Client: My target is a Fis family transcriptional regulator from unclassified Chloroflexota: MASQYGYPRSFAAARHEDTVDLTRLFEQASQGDHEAFGMLVGEHLARLDTAARLILRDPELARDAVQEATLRAWKNLRGLRDPDRLGAWLHRLTVNACLDIARKRRGRTFEVELTPFHDAPVSDPTSRVADTLYVERMLAAVDPAQRAVVVLHYYLDLTLPETAATLGIPVGTAKSRLNRALAAMRISVADENELPVPATATERFA

My starting nanobody is: QVQLVESGGGLVQAEGSLRLSCLVSGDISRALEIGWYRQAPGKQREFVARINLFGTINYADSVRGRFTISKDNSKKTLYLQMGSLQPEDTAVYYCRLLNFGAYWGQGTQVTVSS

Computed backbone of the complex, before any changes:
């Protein structure tokens, strides 16, 4: 009845094809179509990079983690049974790559850790810079394994059982790790409670 | 994609009270921060009140003691109870959620007449 060519193709139809394209792209990529795979992963790259940066706090290492996750995804795409879970699956691969990198760095850093630290740059008191510093202070207070639990649960909106499954740990371990991370993060931002708005900055320029 | 919708604004006499609500399409119990900002005509948007992930509440000095922020996670709603309102509180009030990115509502107008 409806033929494959009975539908007039207008440029407005491109918006209606997005859902069909994702299903078709998944099928094509699963059959080895490199371009289809690139288009599927491309939809997620910004979010994958963000998750990796939140966990590793190093843009070069985050890029390495995303590249490794992408390679693992290409090799194993046929194992993903539900294409609607592609995003979650890519994030799981990325988090696991982050933890592999962090584990390697911890061993080497322990052997050569003698360099001084220096603080983050001075903040802009009025805008998105203040938000960025707030989030960064919380994440700096915890280690990569703790950051992974925080990112999976709060950024990627996974339940604790889903977070635990992604990390390959017991649910009780994920819960205790999250609780320790939250306690450390709370301490790291305690001084902001007395600086609700950089009261000085807002009043001075208003 | 998180959507925030403010309501409860309006015209009120000085010394009056209003309660603002912000309905959020997503789970607010996991927000790193959720709060209220306001923008008076010709002025920059300014902080009013916030609740962070740990339940800690902060207020701008200009509203401390007069405004109360609260939330109901099960209703996905943030509130601002405003008391002892003054003409200087006249502004568009915005709900904001911070969670590795900021989301804003479209605002609700509060006008305090003398």
């Amino acid at each position: 009845m409806a033929s494959q060519y009975g539908y007039p193709r207008s440029f407005a139809a491109a918006r209606h094809e997005d859902t069909v394209d994702l299903t078709r792209l998944f099928e094509q990529a699963s059959q080895g179509d490199h371009e289809a795979f690139g288009m599927l992963v491309g939809e997620h790259l910004a979010r994958l990079d963000t998750a990796a940066r939140l966990i590793l706090r190093d843009p070069e290492l985050a890029r390495d983690a995303v590249q490794e996750a992408t390679l693992r995804a290409w090799k194993n795409l046929r194992g993903l049974r539900d294409p609607d879970r592609l995003g979650a699956w890519l994030h799981r691969l990325t988090v696991n790559a982050c933890l592999d990198i962090a584990r390697k760095r911890r061993g080497r850093t322990f052997e050569v850790e003698l360099t001084p630290f220096h603080d983050a740059p001075v903040s802009d008191p009025t805008s998105r810079v203040a938000d960025t510093l707030y989030v960064e202070r919380m994440l700096a207070a915890v280690d990569p394994a703790q950051r992974a639990v925080v990112v999976l649960h709060y950024y990627l909106d996974l339940t604790l059982p889903e977070t635990a499954a992604t990390l390959g740990i017991p649910v009780g371990t994920a819960k205790s790790r999250l609780n320790r991370a939250l306690a450390a993060m709370r301490i790291s931002v305690a001084d902001e409670n007395e600086l609700p708005v950089p009261a000085t900055a807002t009043e001075r320029f208003a | 994609q998180v959507q925030l919708v403010e309501s409860g604004g309006g015209l009120v006499q000085a010394e009056g009270s209003l309660r603002l609500s912000c309905l959020v399409s997503g789970d607010i119990s996991r927000a790193l921060e959720i709060g209220w900002y306001r923008q008076a005509p010709g002025k920059q948007r300014e902080f009013v009140a916030r609740i962070n992930l740990f339940g800690t509440i902060n207020y701008a000095d200009s509203v401390r003691g007069r405004f109360t922020i609260s939330k109901d996670n099960s209703k996905k709603t943030l509130y601002l109870q405003m008391g002892s309102l003054q003409p200087e509180d006249t502004a568009v009030y915005y709900c904001r959620l911070l969670n590795f990115g900021a989301y804003w509502g479209q605002g609700t107008q509060v006008t305090v007449s003398s």

How does it sit?

Consultant: The structures and every effect on binding are computational predictions, not measurements. Numbering runs sequentially along each chain, without an antibody scheme.

Binder Phe100, in CDR3, nestles among target Leu54, Val135, Leu139, Tyr154 and Tyr155. Binder Phe54, in CDR2, rests on a target helix at Leu182, Met185, Arg186 and Val189. Binder Arg30 and Arg96 form salt bridges with target Asp157 and Asp131, respectively.

Client: What do the binder mutations Arg30Val, Arg50Phe and Phe100Leu do?

Consultant: Arg30 holds its salt bridge, Phe100 fills its pocket, and Arg50 has no steady contact. The variant is predicted to bind far more weakly. No reliable pose emerges; losing both charge and aromatic packing may be responsible.

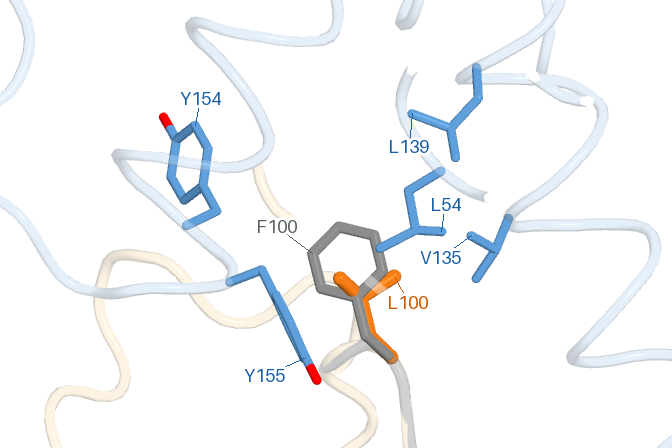
Phe100Leu overlaid on the earlier pose, old side chain gray and new orange, with target residues including Leu54 and Tyr154 blue. The close-ups each come from a single predicted structure, whose polar contacts are dashed; the text goes by what most predictions agree on, which may be fewer bonds.

Client: And Arg50Ile, Asn58Asp and Asn99Ser?

Consultant: Asn58 and Asn99 hydrogen-bond to the target backbone at Asn193 and Tyr154, respectively. This design is predicted to bind more weakly. Its placement is uncertain, but those bonds may suffer.

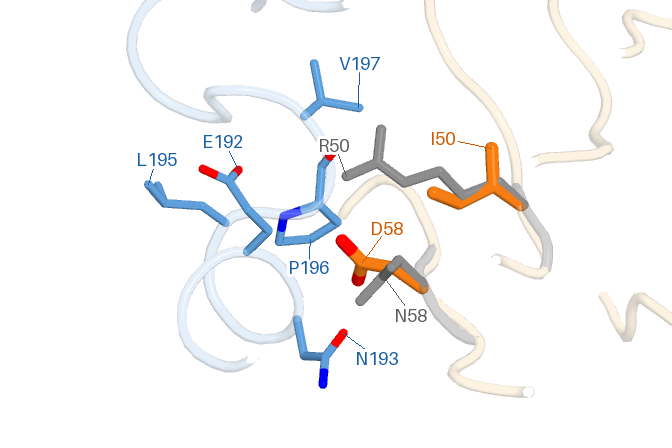
Asn58Asp and Arg50Ile overlaid on the earlier pose, near target Glu192 and Asn193.

Client: What about Phe54Met, Thr56Asn and Phe100Leu?

Consultant: Both phenylalanines pack against the target, unlike Thr56. Weaker binding is predicted. The new contacts are unclear; flexible side chains may replace flat rings poorly.

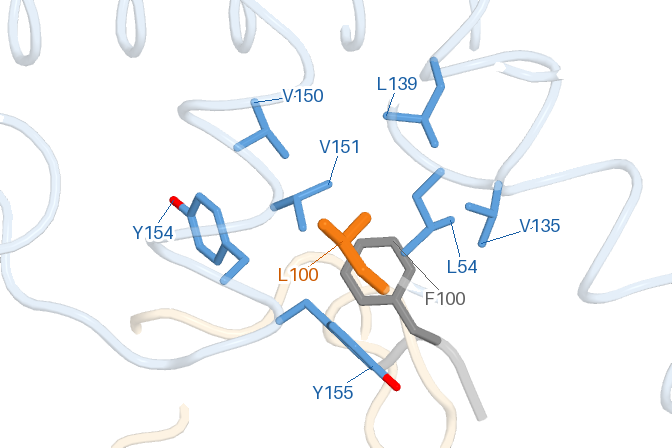
Phe100Leu with target Leu54, Val135 and Tyr154.

Client: Phe54Gln with Phe100Leu?

Consultant: This step replaces the same two packed rings and is also predicted to bind more weakly. Without a dependable pose, lost hydrophobic contact is only a likely explanation.

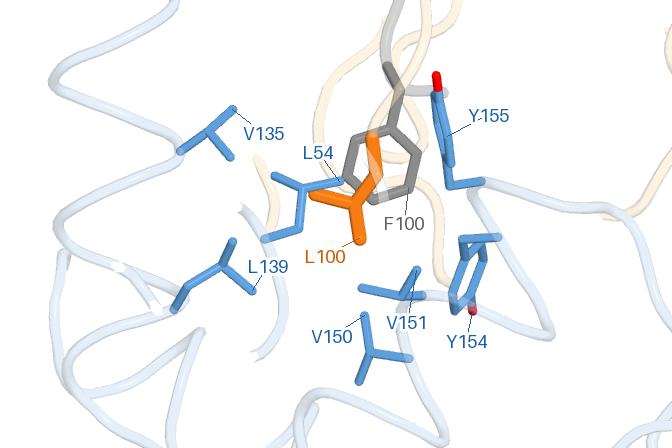
Phe100Leu with target Leu139, Tyr154 and Tyr155.

Client: How about Phe54Tyr and Tyr59Asp?

Consultant: Phe54 lies on the target helix, while Tyr59 has no steady partner. Predicted binding is much weaker. The pose is unresolved; a buried hydroxyl or the new charge could be costly.

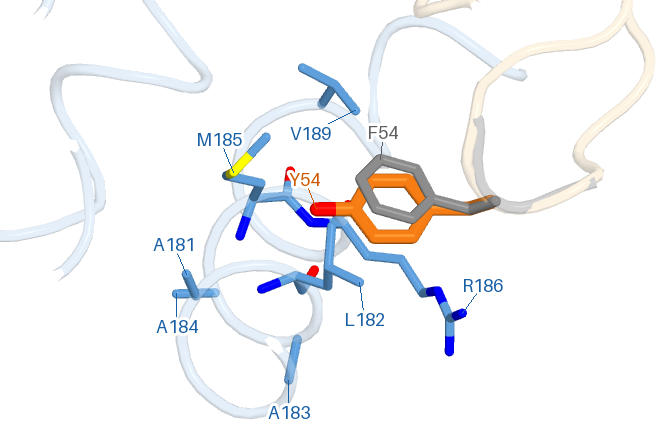
Phe54Tyr overlaid on the earlier pose, near target Leu182, Met185 and Arg186.

Client: Asn52His and Leu53Tyr?

Consultant: Asn52 hydrogen-bonds to target Tyr134, and Leu53 leans on target Tyr154. The variant is predicted to bind far more weakly. It has no trustworthy pose, but both larger residues might crowd the interface.

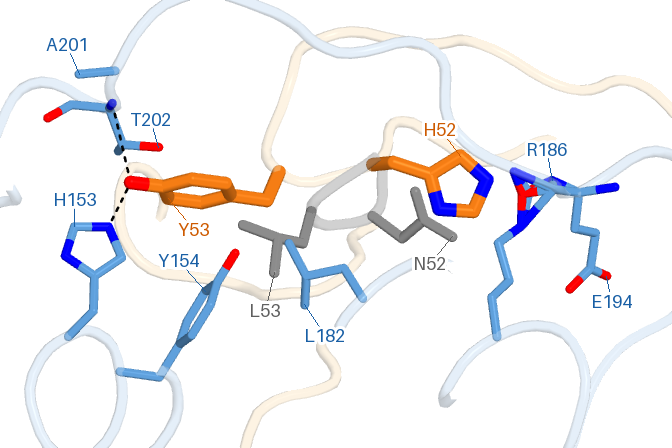
Leu53Tyr and Asn52His with target Tyr154, Leu182 and Arg186.

Client: Arg50His and Phe100Ile?

Consultant: Of the two, only Phe100 steadily touches the target. Much weaker binding is predicted. Contacts are uncertain, though branched isoleucine may fit the pocket poorly despite being hydrophobic.

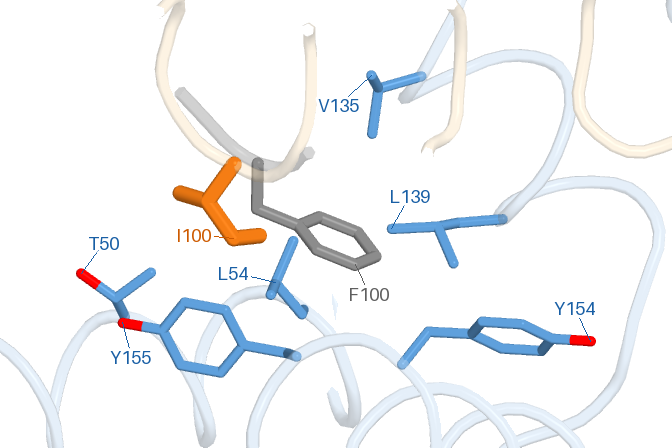
Phe100Ile overlaid on the earlier pose, among target Leu54, Val135 and Tyr154.

Client: What of Leu53Pro, Asn58Leu and Arg96Leu?

Consultant: The old residues meet target Tyr154, Asn193 and Asp131, respectively. This combination is predicted to bind more weakly. No clear pose results, but leucine cannot keep the salt bridge, and proline may distort CDR2.

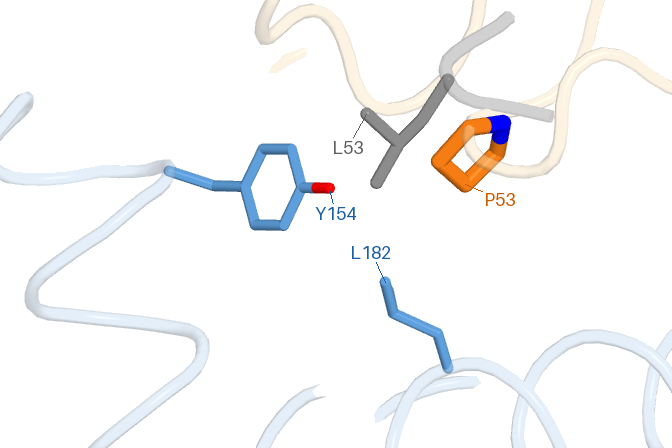
Leu53Pro with target Tyr154 and Leu182.

Client: Arg50Asn and Asn52Gln?

Consultant: Asn52 bonds to target Tyr134; Arg50 lacks a steady partner. The prediction is weaker binding. Placement is unreliable, though glutamine's extra length might misalign that bond.

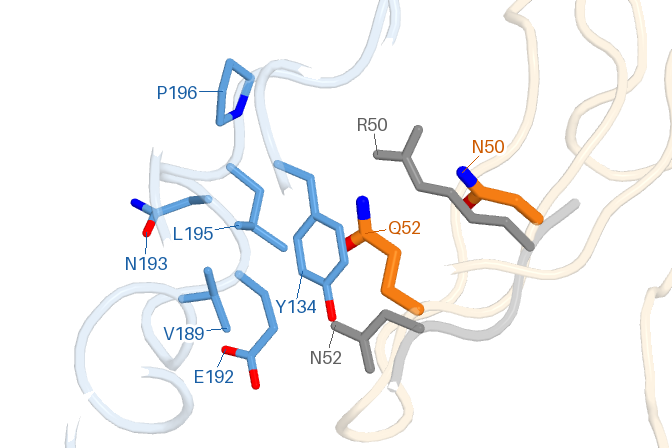
Asn52Gln and Arg50Asn with target Tyr134, Glu192 and Asn193.

Client: Leu32Phe, Gly55Asp and Asn58Ala?

Consultant: Leu32 touches target Met138, Asn58 bonds to target Asn193, and Gly55 has no steady contact. This design is predicted to bind more tightly and replaces the start as the running best.

In a shifted pose, Phe32 spans target Val135, Met138 and Tyr154. Asp55 gains packing and a backbone hydrogen bond with target Val197, plus a salt bridge to target Arg204. Ala58 only grazes the target, and binder Asn99 loses its bond. Broader packing and the new charge pair plausibly outweigh those losses, though no mutation is isolated.

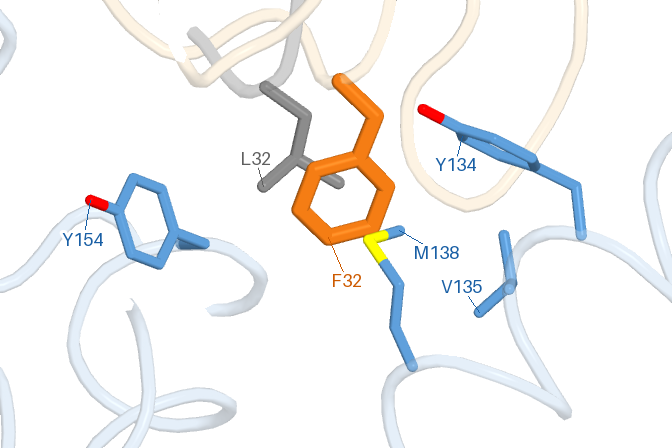
Leu32Phe with target Val135, Met138 and Tyr154.

Client: From there, Arg30Lys and Glu33Arg?

Consultant: Arg30 engages target His153, Tyr154 and Asp157, while Glu33 rests on target Tyr134. Tighter binding is predicted, so both mutations carry forward. The pose shifts, with Lys30 keeping those partners and Arg33 adding salt bridges to target Asp131 and Glu192. Removing a negative charge from this acidic neighborhood probably helps.

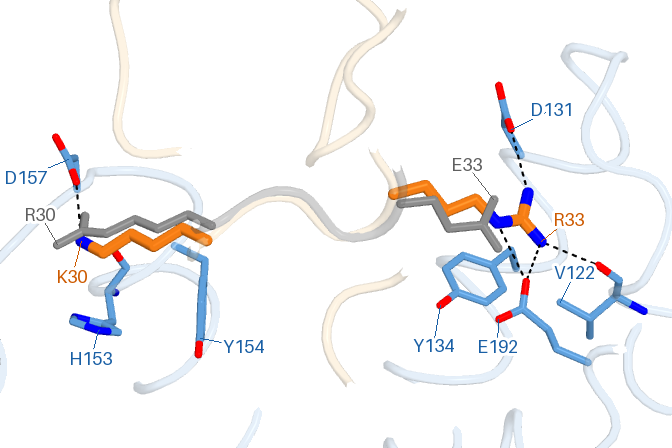
Arg30Lys and Glu33Arg with target Asp131, Asp157 and Glu192.

Client: Lys30Thr, Tyr59Asn and Phe100Thr?

Consultant: Lys30 pairs with target Asp157, Phe100 occupies its pocket, and Tyr59 has no steady partner. Against the running best, this is predicted to bind far more weakly. The pose is uncertain, but threonine supplies neither the charge nor the ring.

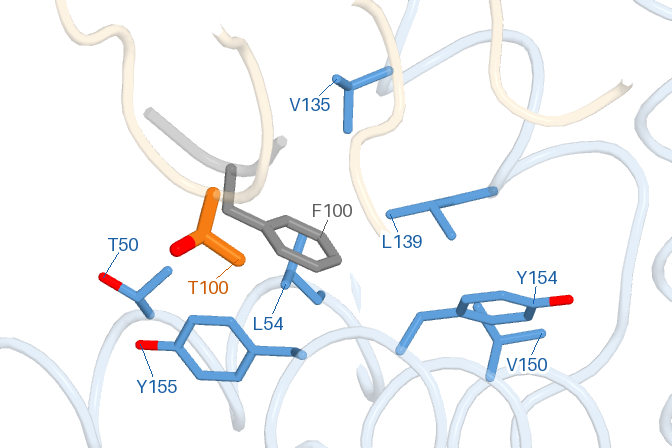
Phe100Thr with target Leu54, Val135 and Tyr154.

Client: Lys30Arg and Phe32Tyr?

Consultant: Lys30 holds that salt bridge, and Phe32 covers target Val135, Met138 and Tyr154. Predicted binding weakens sharply. The pose moves; Arg30 keeps the bridge, while Tyr32 loses target Tyr154. Since arginine served earlier, I suspect the hydroxyl on a hydrophobic surface, though it isn't tested alone.

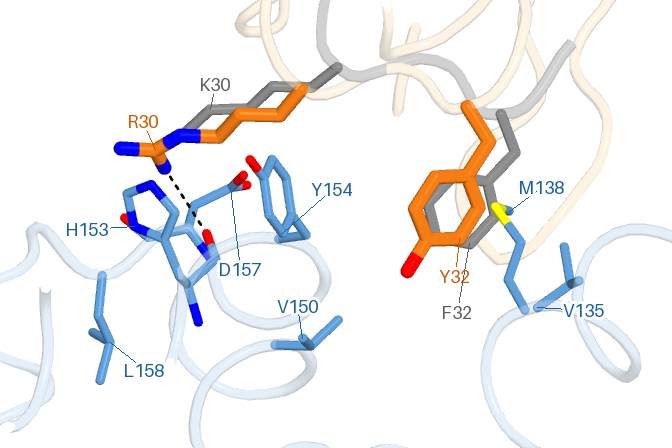
Lys30Arg and Phe32Tyr with target Val135, Met138 and Asp157.

Client: Arg33Tyr and Arg96His?

Consultant: Both arginines pair with target Asp131, and Arg33 also meets target Glu192 and Tyr134. The variant is predicted to bind more tightly, becoming the running best.

Tyr33 and His96 both hydrogen-bond to target Asp131, and Tyr33 lies against target Tyr134. As the pose shifts, binder Asn52 regains its bond to that tyrosine, while binder Phe32 and Phe54 lose target Tyr154 and Met138, respectively. Well-placed hydrogen bonds may suit this spot better than two arginines crowding one aspartate.

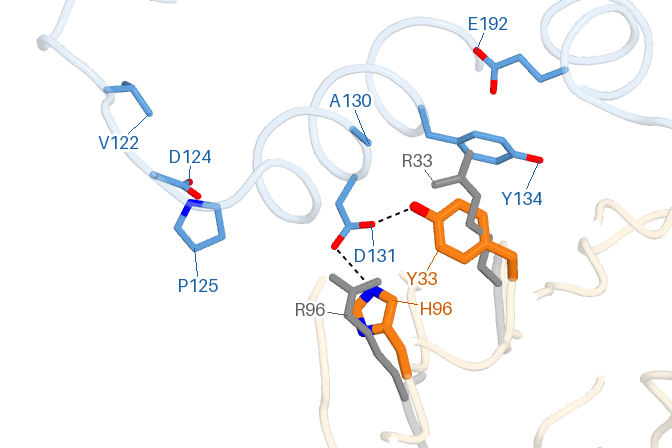
Arg33Tyr and Arg96His with target Asp131, Tyr134 and Glu192.

Client: Ser29Pro and Tyr33His?

Consultant: Tyr33 engages target Asp131 and Tyr134; Ser29 has no steady contact. This step is predicted to bind far more weakly. His33 keeps the packing but loses the hydrogen bond. In the shifted pose, binder Leu98 leaves target Tyr134, although binder Phe32 and Asn99 regain target Tyr154. Histidine may be too short to reach the aspartate, and Pro29, still without a partner, could strain CDR1.

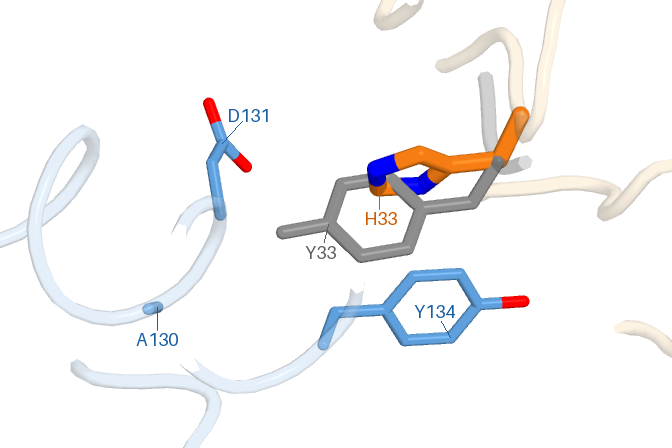
Tyr33His with target Asp131 and Tyr134.

Client: Lys30Gly, Ile57Glu and Tyr59Glu?

Consultant: Only Lys30 has steady contacts, with target His153, Tyr154 and Asp157. The result is predicted to bind more weakly. The pose shifts, Gly30 merely brushes target Tyr154, and neither glutamate finds a partner. The lost salt bridge probably contributes.

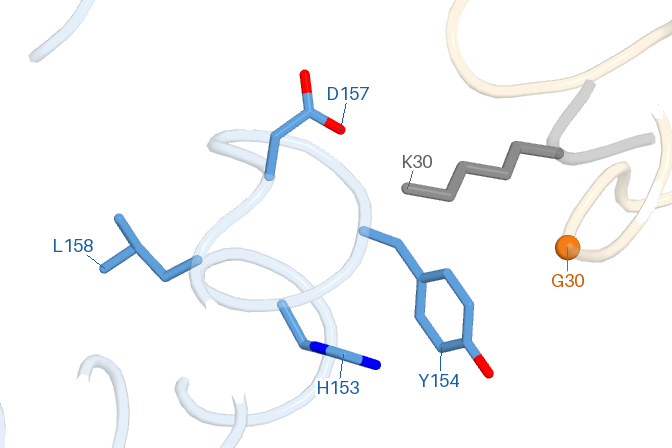
Lys30Gly with target His153, Tyr154 and Asp157.

Client: Ile57Val and Ala58Gly?

Consultant: Ile57 has no steady contact, and Ala58 grazes target Glu194. Predicted binding is about the same, so the running best stays. Both new residues just skim target Asn193, suggesting that trimming this edge matters little.

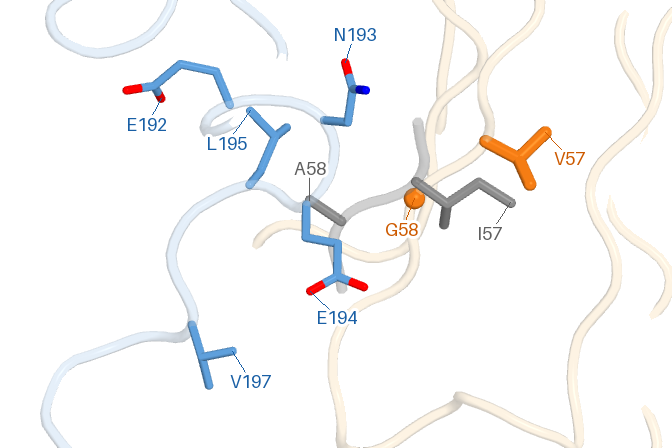
Ile57Val and Ala58Gly with target Asn193 and Glu194.

Client: What about Lys30Tyr, Phe54Tyr and Phe100Leu?

Consultant: Lys30 pairs with target Asp157, Phe54 rests on target Leu182, Met185 and Arg186, and Phe100 fills its pocket. The variant is predicted to bind far more weakly than the running best. No dependable pose shows why, but the lost charge, the added hydroxyl at 54 and the missing ring at 100 could each contribute.

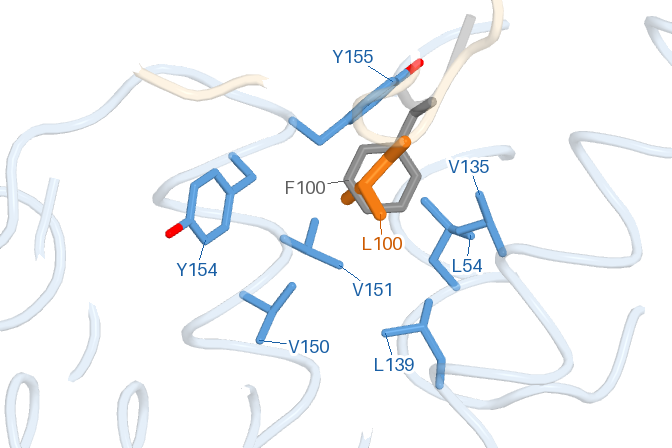
Phe100Leu with target Leu54, Val135, Tyr154 and Tyr155.

Client: Which design comes out best overall?

Consultant: The one carrying Arg30Lys, Leu32Phe, Glu33Tyr, Gly55Asp, Asn58Ala and Arg96His: QVQLVESGGGLVQAEGSLRLSCLVSGDISKAFYIGWYRQAPGKQREFVARINLFDTIAYADSVRGRFTISKDNSKKTLYLQMGSLQPEDTAVYYCHLLNFGAYWGQGTQVTVSS

It is predicted to bind far more tightly than the start, with moderate confidence in its interface.

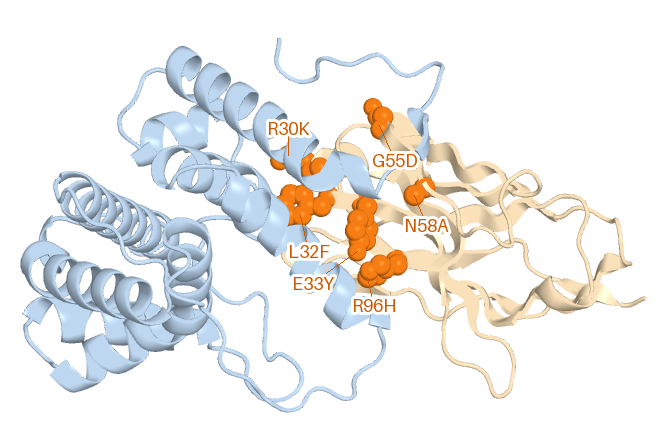
The final complex, target pale blue and binder pale orange, with side chains that differ from the start as orange spheres.

Client: What does this target want from a binder?

Consultant: The predictions favor three binder phenylalanines: Phe100 in the pocket lined by target Leu54, Tyr154 and Tyr155, Phe54 on the helix around target Met185, and Phe32 on target Val135 and Met138. Binder Leu53 and Leu98 extend that hydrophobic packing.

Around it, they favor a positive charge at binder position 30 facing target Asp157, hydrogen bonds from Tyr33 and His96 to target Asp131, and a compact Asn52 bonding to target Tyr134. Binder positions 57 and 58 tolerate trimming.

They disfavor replacing Phe54 or Phe100 with nonaromatic residues, adding hydroxyls at 32 or 54, enlarging 52 and 53, removing the charge at 30, and placing glutamate or histidine at 33. Because the mutations always come in groups, each preference remains an inference.